# Fitting a nanobody to a phage gp6-like connector protein

A largely helical surface that mixes acidic, polar and greasy side chains poses an awkward chemical problem: a binder has to cover the nonpolar parts without stripping water from charges it cannot pair. Here that surface belonged to a phage gp6-like head-tail connector protein from Bacillota, and the binder was a nanobody.

Target sequence: MIVSLAEAKEWLTVDYDDKDNDIQLLCDSAEAYLFNATGITFDNTNPLAKLYCRVLITDWFDNNGLMTDKVSEKARFSLQSIMLQLQYSYTVDTTTTTGV

Starting nanobody: EVQLQASGGGLVQAGGSLRLSCAASGSDFSIFYMAWYRQSPGKERELVAKSNSRRTVYADSVKGRFTISNDAAKNTVDLQMNSLKPEDTAVYYCNAIASFTSVPYGPPRNVWGQGTQVTVSS

This is the structural model for those sequences.
Amino acid sequence: MIVSLAEAKEWLTVDYDDKDNDIQLLCDSAEAYLFNATGITFDNTNPLAKLYCRVLITDWFDNNGLMTDKVSEKARFSLQSIMLQLQYSYTVDTTTTTGV
Amino acid sequence: EVQLQASGGGLVQAGGSLRLSCAASGSDFSIFYMAWYRQSPGKERELVAKSNSRRTVYADSVKGRFTISNDAAKNTVDLQMNSLKPEDTAVYYCNAIASFTSVPYGPPRNVWGQGTQVTVSS
């Protein structure tokens, strides 16, 4: 688990409970995407994985019902940069662990 | 690319039932959740239901009357609508959050189907 419900609610500034199931679904989906994209199961100790999830969950929550892709060029660039760093860190660690 | 094809709308009497179907087709995509939204004239689009492999979410106004069914193997999502009321009259839209292998490192995107009209007469 990368993101707890409590963390996500803090990020979204949600202080009520009637969206909890939806927010939890978004957390599940962001984690599934990171595994699909990297092959890595991250946990709550990776700050880049948390940041990636925060951007996704916030974008999805704010896009509730809008027809447009609300990921701006700036957000898209930030997500691509974070993803490259996540993959690089794993690749370097795996290479070092297995002996270069 | 992925395309969403929705079907099953129409005219029905209050108390009746309809089943909406949505299928995703295309190549080199992964879907992380699917949803149904609806929009009545003069109102904002609202969530009706969404589902992934672990969770199902319903709007309060449809709980107990509507059932969403997600089949990840077929990339389909269906919405069984029972006990329909005139206030359920809206255009219903299928939605998916998907990523594509042709856009490496790209974030997941919203994909929308064409709307299908549901009209519930009193």

All structures and binding outcomes here were computed, and none was measured at the bench. Numbering runs sequentially along each chain and follows no antibody scheme. Swaps are always in the binder, target residues are labelled as such, and "the reference" means the best design at that point.

## Round 1

K50R changed a CDR2 lysine that formed a salt bridge with target D22 and touched target L25, while P107W replaced a CDR3 proline lying against target R76 and L79. Carrying both swaps, the binder was predicted to bind far more weakly than the starting design, which remained the reference. The variant could not be placed reliably, so no contacts explained the loss.

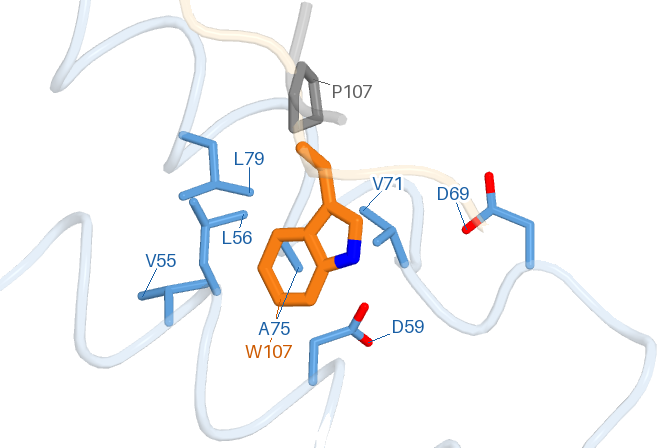
P107W overlaid on the reference pose near target V55, L56, D59 and L79, with the old side chain gray, the new one orange and target residues blue. In every panel, a dashed line is a polar contact in that particular model; the discussion ignores those that don't recur across predictions.

## Round 2

K50R and P107W were joined by Y33F, at a CDR1 tyrosine nestled against target L25, L26, S29 and W60. As a result, predicted affinity fell below the reference, and the swaps were dropped. The pose was again uncertain. The setback was smaller than in round 1, however, hinting that removing the hydroxyl helped beside this mostly nonpolar patch.

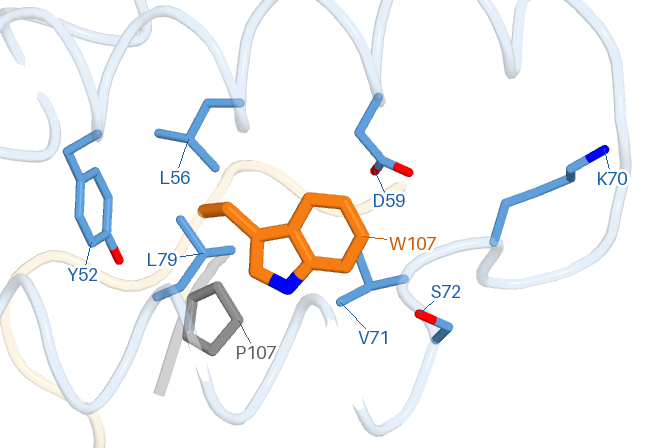
P107W superimposed on the reference pose, with target Y52, L56, D59, V71 and L79.

## Round 3

Next came Y33F and P107W with Y105G, which removed a CDR3 tyrosine that touched target M83 and L84 and hydrogen-bonded to target Q87. This variant's modelled binding was stronger, and it became the reference.

Binder F33 kept its predecessor's neighbours, and the G105 backbone hydrogen-bonded to target Y33. W107 spread across target Y52, V55, L56, D59 and L79, a largely hydrophobic surface suited to a broad indole ring. Binder N52 also gained a hydrogen bond to target S29. Glycine may have provided the room or flexibility that tryptophan needed, although the absence of K50R also distinguished this variant from round 2.

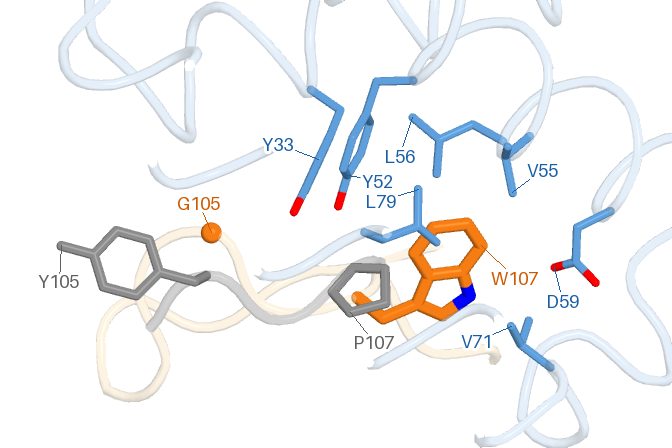
P107W and Y105G beside target Y33, Y52, V55, L56, D59 and L79.

## Round 4

Consider T56I, I97L and N110L. Binder T56 made a backbone hydrogen bond to target N21, I97 rested on target W60, and N110 only grazed target G65, L66 and D69. Together the swaps worsened predicted binding sharply and were discarded.

L97 still reached target W60, but I56 had no stable partner and L110 merely brushed target N63. Binder F33 lost target W60, and both F32 and N52 lost hydrogen bonds to target S29. The added grease apparently bought little while unsettling the centre of the interface.

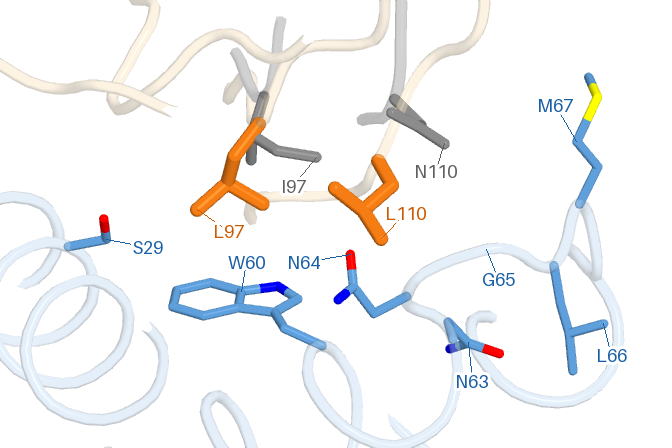
N110L and I97L with target S29, W60 and the loop from N63 to M67.

## Round 5

F32I, K50R and V57A came together. Binder F32 lay against target A32, Y33 and N36 with a backbone hydrogen bond to target S29, K50 paired with target D22, and V57 touched target N21, D22 and L25. Against the reference, the trio was predicted to make a better binder, and all three were carried forward.

I32 gave up that hydrogen bond but contacted target S29, Y33 and W60. R50 kept the salt bridge and added target L26, while A57 touched target D22. Better coverage of target W60 and L26 may explain the gain. Arginine at 50 was evidently acceptable in this setting, despite rounds 1 and 2.

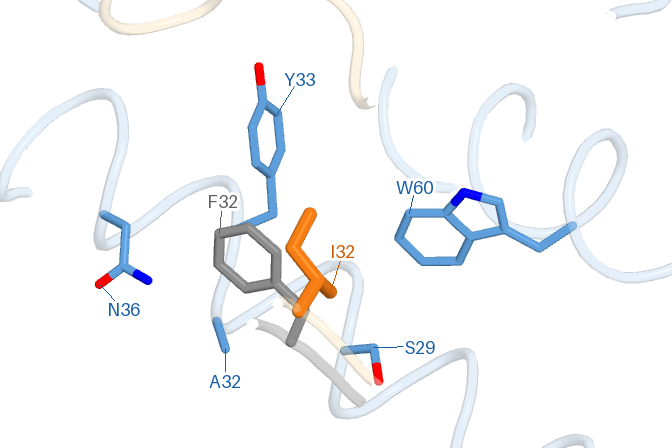
F32I among target S29, A32, Y33, N36 and W60.

## Round 6

F33Y, R50K and W107P restored starting residues at the positions facing target W60, target D22 and the hydrophobic patch around target L56, respectively. Computed affinity was diminished, so the reference stood.

P107 reached only target R76, L79 and Q80. Binder I32 lost target W60, and G105 lost its hydrogen bond. Since K50 kept the salt bridge and binder Y33 kept most of its packing, the missing indole was the likeliest cause.

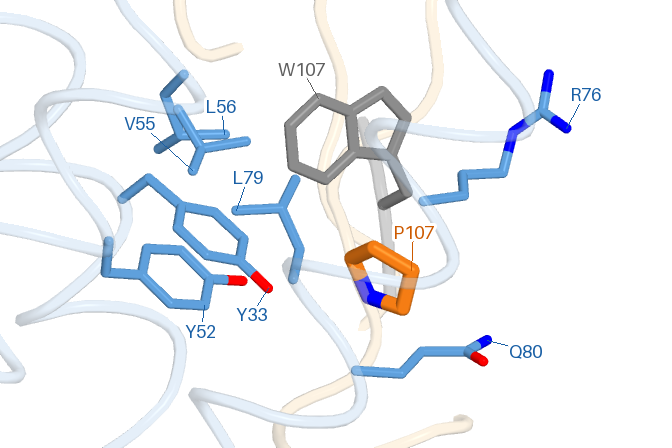
W107P with target Y52, V55, L56, R76, L79 and Q80.

## Round 7

S51T, T56I and A57R altered CDR2, where S51 skimmed target L25, the T56 backbone bonded to target N21, and A57 touched target D22. Carrying these, the binder formed a weaker modelled interaction than the reference and was set aside.

R57 gained a salt bridge to target D22 but also sat near positively charged target K19, and I56 lost the backbone bond, as in round 4. Those costs probably outweighed a new pairing with an acid that binder R50 already served.

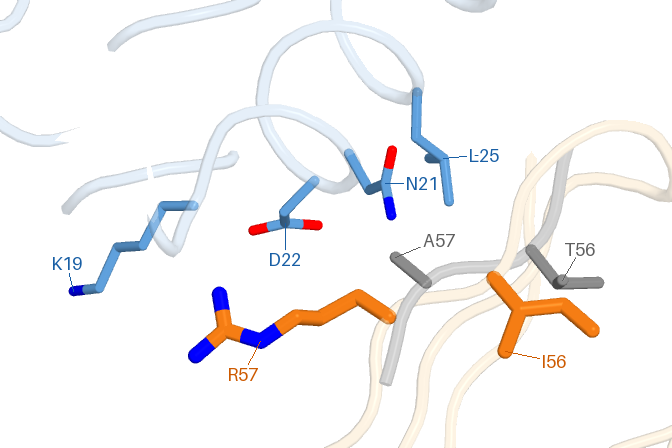
A57R and T56I near target K19, N21, D22 and L25.

## Round 8

W107R replaced the indole covering target Y52, V55, L56, D59, V71 and L79, and N110Q lengthened a side chain that hardly reached target D69. As a result, expected affinity dropped steeply, and neither was kept. No dependable pose emerged. Plausibly, a charged guanidinium group suited this mostly nonpolar patch poorly, even with target D59 nearby.

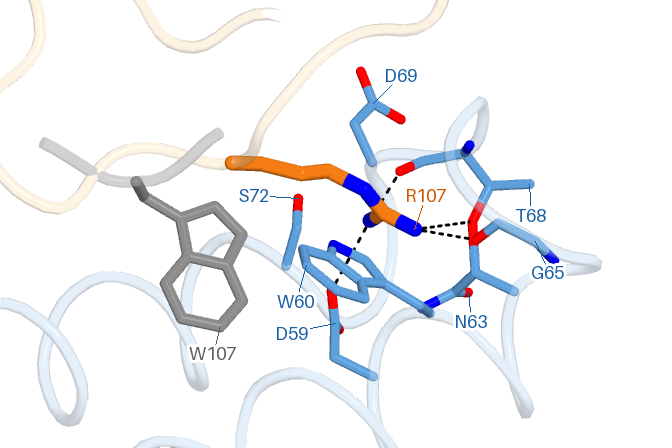
W107R with target D59, W60, N63 and D69.

## Round 9

This variant combined A57I, I97F and W107P, at positions touching target D22, target W60 and the patch around target L56. Its predicted binding was far weaker than that of the reference, which stayed. The placement was too uncertain to interpret. Losing the indole probably hurt, and extra bulk at 57 or 97 may have compounded it.

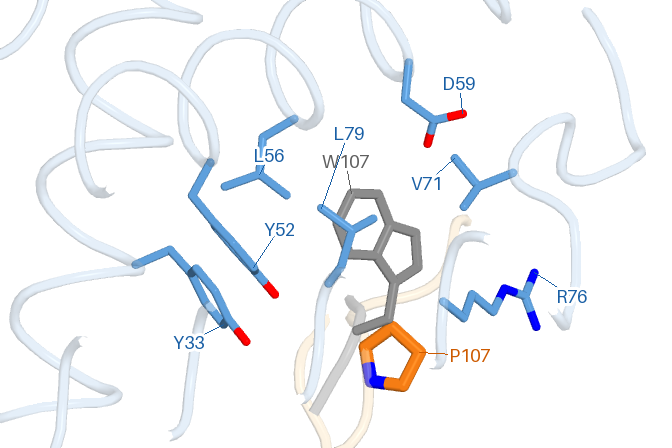
W107P laid onto the reference pose beside target Y52, L56, D59, V71 and L79.

## Round 10

Take S99P and G105P, where binder S99 leaned on target Y33 and the G105 backbone hydrogen-bonded to the same tyrosine. The pair greatly worsened computed binding and went no further.

P99 touched target Y33 and N36, but P105 lost the hydrogen bond and only grazed target Q80. Binder W107 lost target Y52, and I32 lost target W60. Proline restricts the backbone and lacks an amide hydrogen, so CDR3 probably could not hold its former shape.

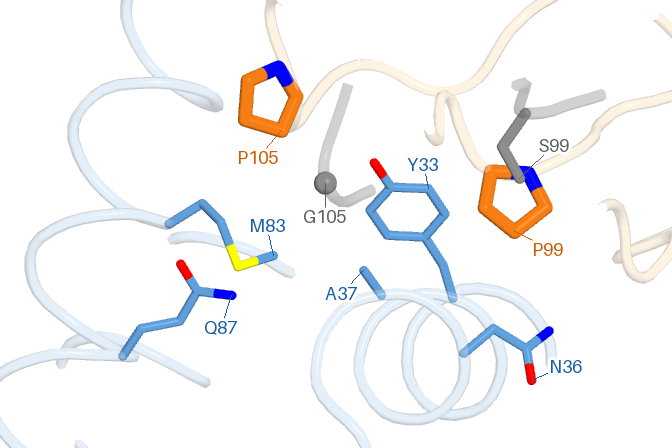
G105P and S99P near target Y33, N36, A37, M83 and Q87.

## Round 11

R55H, T56R and P108N changed the arginine salt-bridged to target D28, the threonine bonded to target N21, and a proline seated against target Y33, L56 and W60. Against the reference, they were predicted to leave a poorer binder and were not retained.

H55 kept its packing without the salt bridge, and R56 lost the backbone bond. N108 hydrogen-bonded to target Y33 through its backbone but left target L56 and W60. A mostly neutral histidine and a polar asparagine were likely poor substitutes for a full charge and a nonpolar ring.

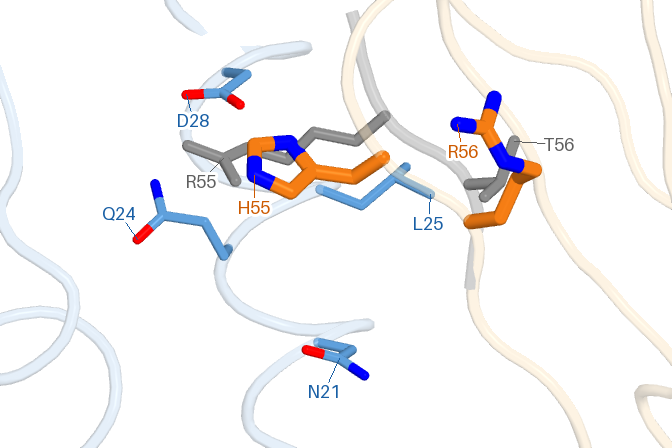
R55H and T56R beside target N21, Q24, L25 and D28.

## Round 12

R55V, S99T and W107E altered the binder's contacts with target D28, target Y33 and the patch around target L56. Predicted affinity was greatly diminished, leaving the reference in place. Without a trustworthy pose, only chemistry suggested reasons: valine cannot form a salt bridge, and glutamate would bring negative charge to a greasy surface beside target D59.

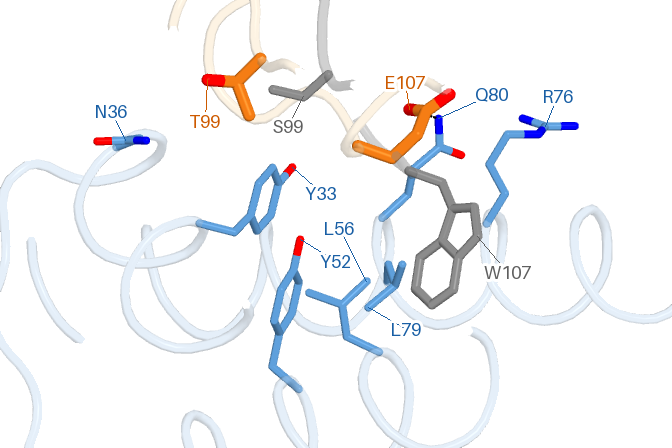
W107E and S99T with target Y33, N36, Y52, L56 and L79.

## Round 13

R55I removed the charge paired with target D28, and W107P took the indole off the patch around target L56. With both aboard, the binder's modelled interaction was far weaker, and the reference was kept. No convincing pose was found, perhaps because separate anchors in CDR2 and CDR3 had gone at once.

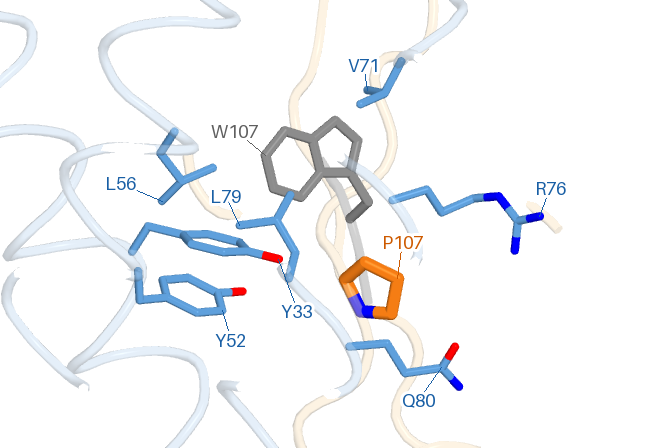
W107P near target Y52, L56, V71, R76 and L79.

## Round 14

F33M replaced the ring against target L25, L26, S29 and W60, while R55N shortened the arginine running past target Q24 and L25 to D28. Computed affinity decreased as a result, and both were dropped.

M33 kept the same neighbours and N55 hydrogen-bonded to target D28, but binder positions 54 and 55 both lost their salt bridges to that acid. Weaker charge pairing was a likely cause, although binder I32 also slipped off target W60.

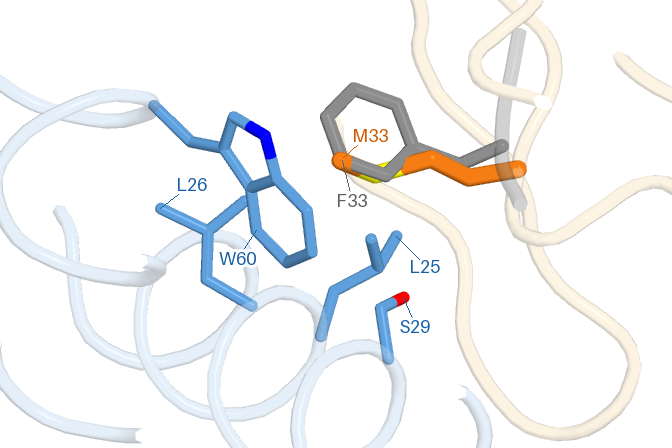
F33M among target L25, L26, S29 and W60.

## Round 15

Here the swaps were I32F and G106T. Binder I32 touched target S29, Y33 and W60, and the G106 backbone bonded to target Y33. Predicted binding was about level with the reference, which was retained.

T106 preserved the backbone bond. F32 recovered its original contacts and binder S30 regained a hydrogen bond to target N36, but S99 lost target Y33 and P108 lost target W60. The gains and losses seemingly cancelled.

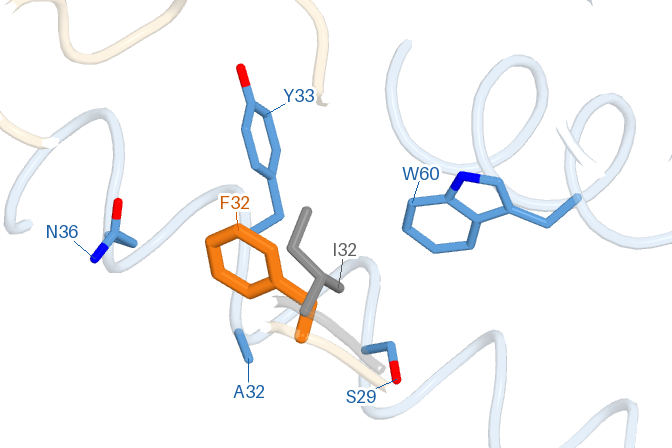
I32F beside target S29, A32, Y33, N36 and W60.

## Round 16

Consider S99M and F100L, where binder S99 touched target Y33 and F100 had no consistent partner. The pair improved modelled binding and was carried into the new reference.

M99 stretched across target Y33, N36 and A37, while L100 remained unengaged. Binder Y37 and N95 picked up target N63, and R45 reached target N64. Methionine's longer, flexible side chain was the more obvious contributor, though the swaps were not tested separately.

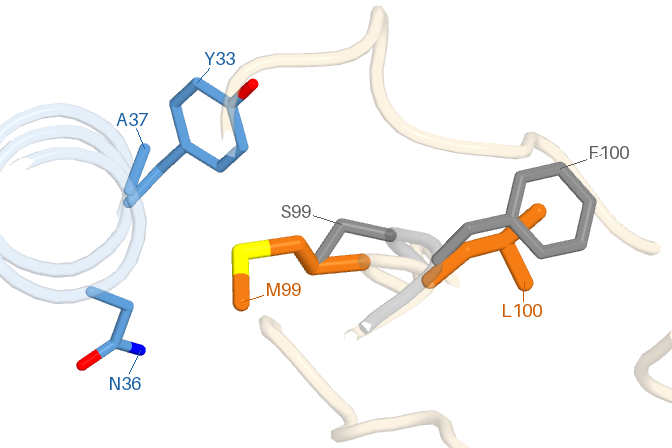
S99M and F100L with target Y33, N36 and A37.

## Round 17

N52L, I97V and G105Y followed. Binder N52 hydrogen-bonded to target S29 and the target L25 backbone, I97 touched target W60, and G105 bonded to target Y33. Against the reference, the result was predicted to be a much poorer binder and was discarded.

The nanobody adopted a different pose, with L52 on target D28, E31 and A32, and V97 on target L25. Y105 occupied target L56, V71 and L79, previously covered by binder W107. Competition between these aromatics would fit rounds 1 to 3, though losing the asparagine's hydrogen bonds could also have mattered.

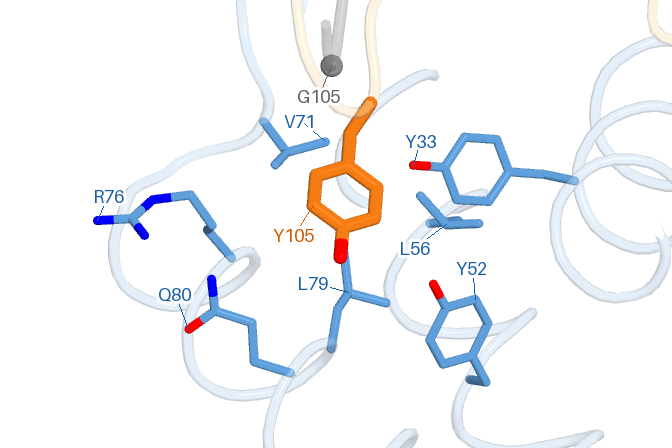
G105Y near target Y33, L56, V71, R76 and L79, with the earlier binder laid onto the variant's pose.

## Round 18

S51N changed a residue at the fringe of target L25, and G105D replaced the glycine bonded to target Y33. Expected affinity was reduced, so the reference held.

N51 stayed peripheral, while D105 lost the backbone bond and only brushed target Q80. Binder W107 gained a backbone bond to target Y33, but Y37 and N95 lost their hydrogen bonds to target N63. Once more, the loop seemed to accommodate a side chain at 105 badly.

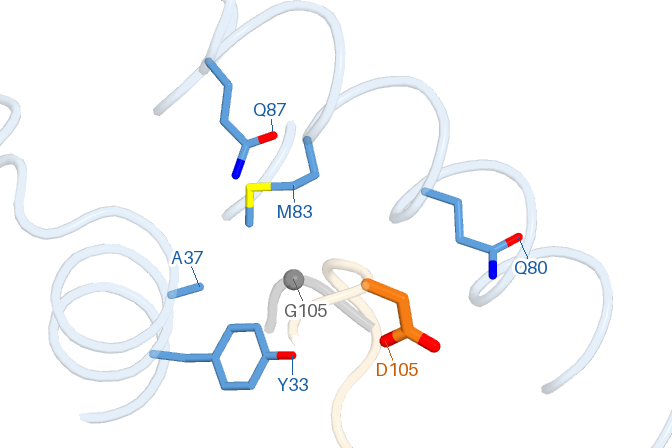
G105D with target Y33, A37, Q80, M83 and Q87.

## Round 19

S51T, at the same marginal contact with target L25, accompanied W107L on the patch around target L56. Carrying these, the binder was predicted to bind more weakly than the reference, and neither was adopted.

T51 changed little. L107 made a backbone bond to target Y33 as G105 lost its own, and lay against target R76, L79 and Q80, much as proline had. Hydrophobicity alone apparently could not replace the indole's reach.

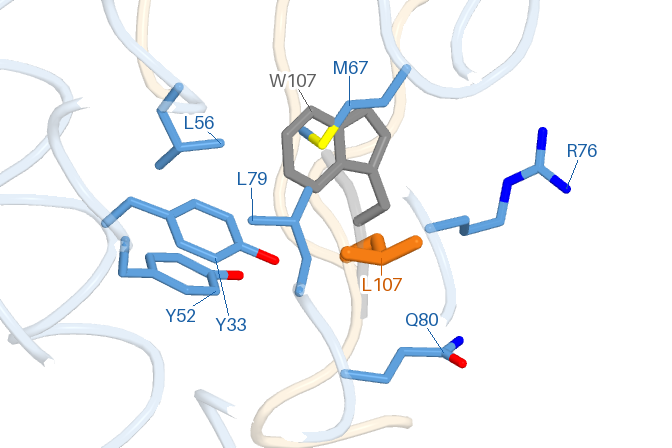
W107L beside target Y33, Y52, L56, R76, L79 and Q80.

## What the predictions favor

The best design came from round 16 and was predicted to bind far better than the start, with a confidently modelled interface. It carried F32I, Y33F, K50R, V57A, S99M, F100L, Y105G and P107W.

Final sequence: EVQLQASGGGLVQAGGSLRLSCAASGSDFSIIFMAWYRQSPGKERELVARSNSRRTAYADSVKGRFTISNDAAKNTVDLQMNSLKPEDTAVYYCNAIAMLTSVPGGWPRNVWGQGTQVTVSS

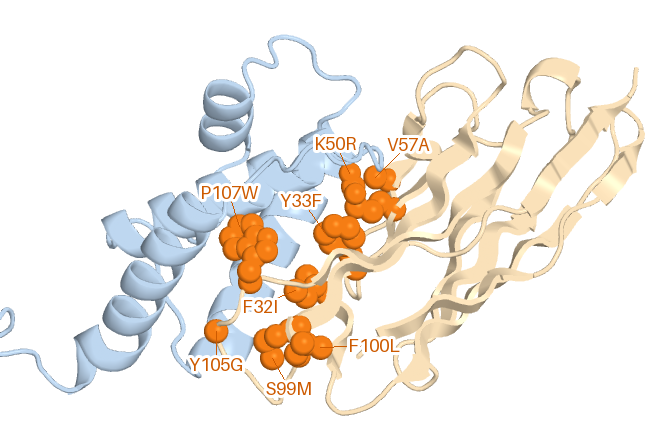
The final complex, with the target pale blue, the binder pale orange and the side chains that differ from the start as orange spheres.

Because swaps came in groups, individual preferences remain inferences. The predictions favor a nonpolar core: tryptophan at binder 107 across target Y52, V55, L56, V71 and L79, with binder F33, I97 and P108 around target W60. They favor glycine at 105, whose backbone joins that of 106 in bonding to target Y33, and methionine at 99 alongside. Position 32 appears to accept isoleucine or phenylalanine.

Around that core, they favor positive charges at binder 50 and 55 for target D22 and D28, a hydrogen-bonding asparagine at 52, threonine at 56 and a small residue at 57. They argue against charged or smaller side chains at 107, replacing glycine at 105, neutralizing 55, and placing extra positive charge near target K19.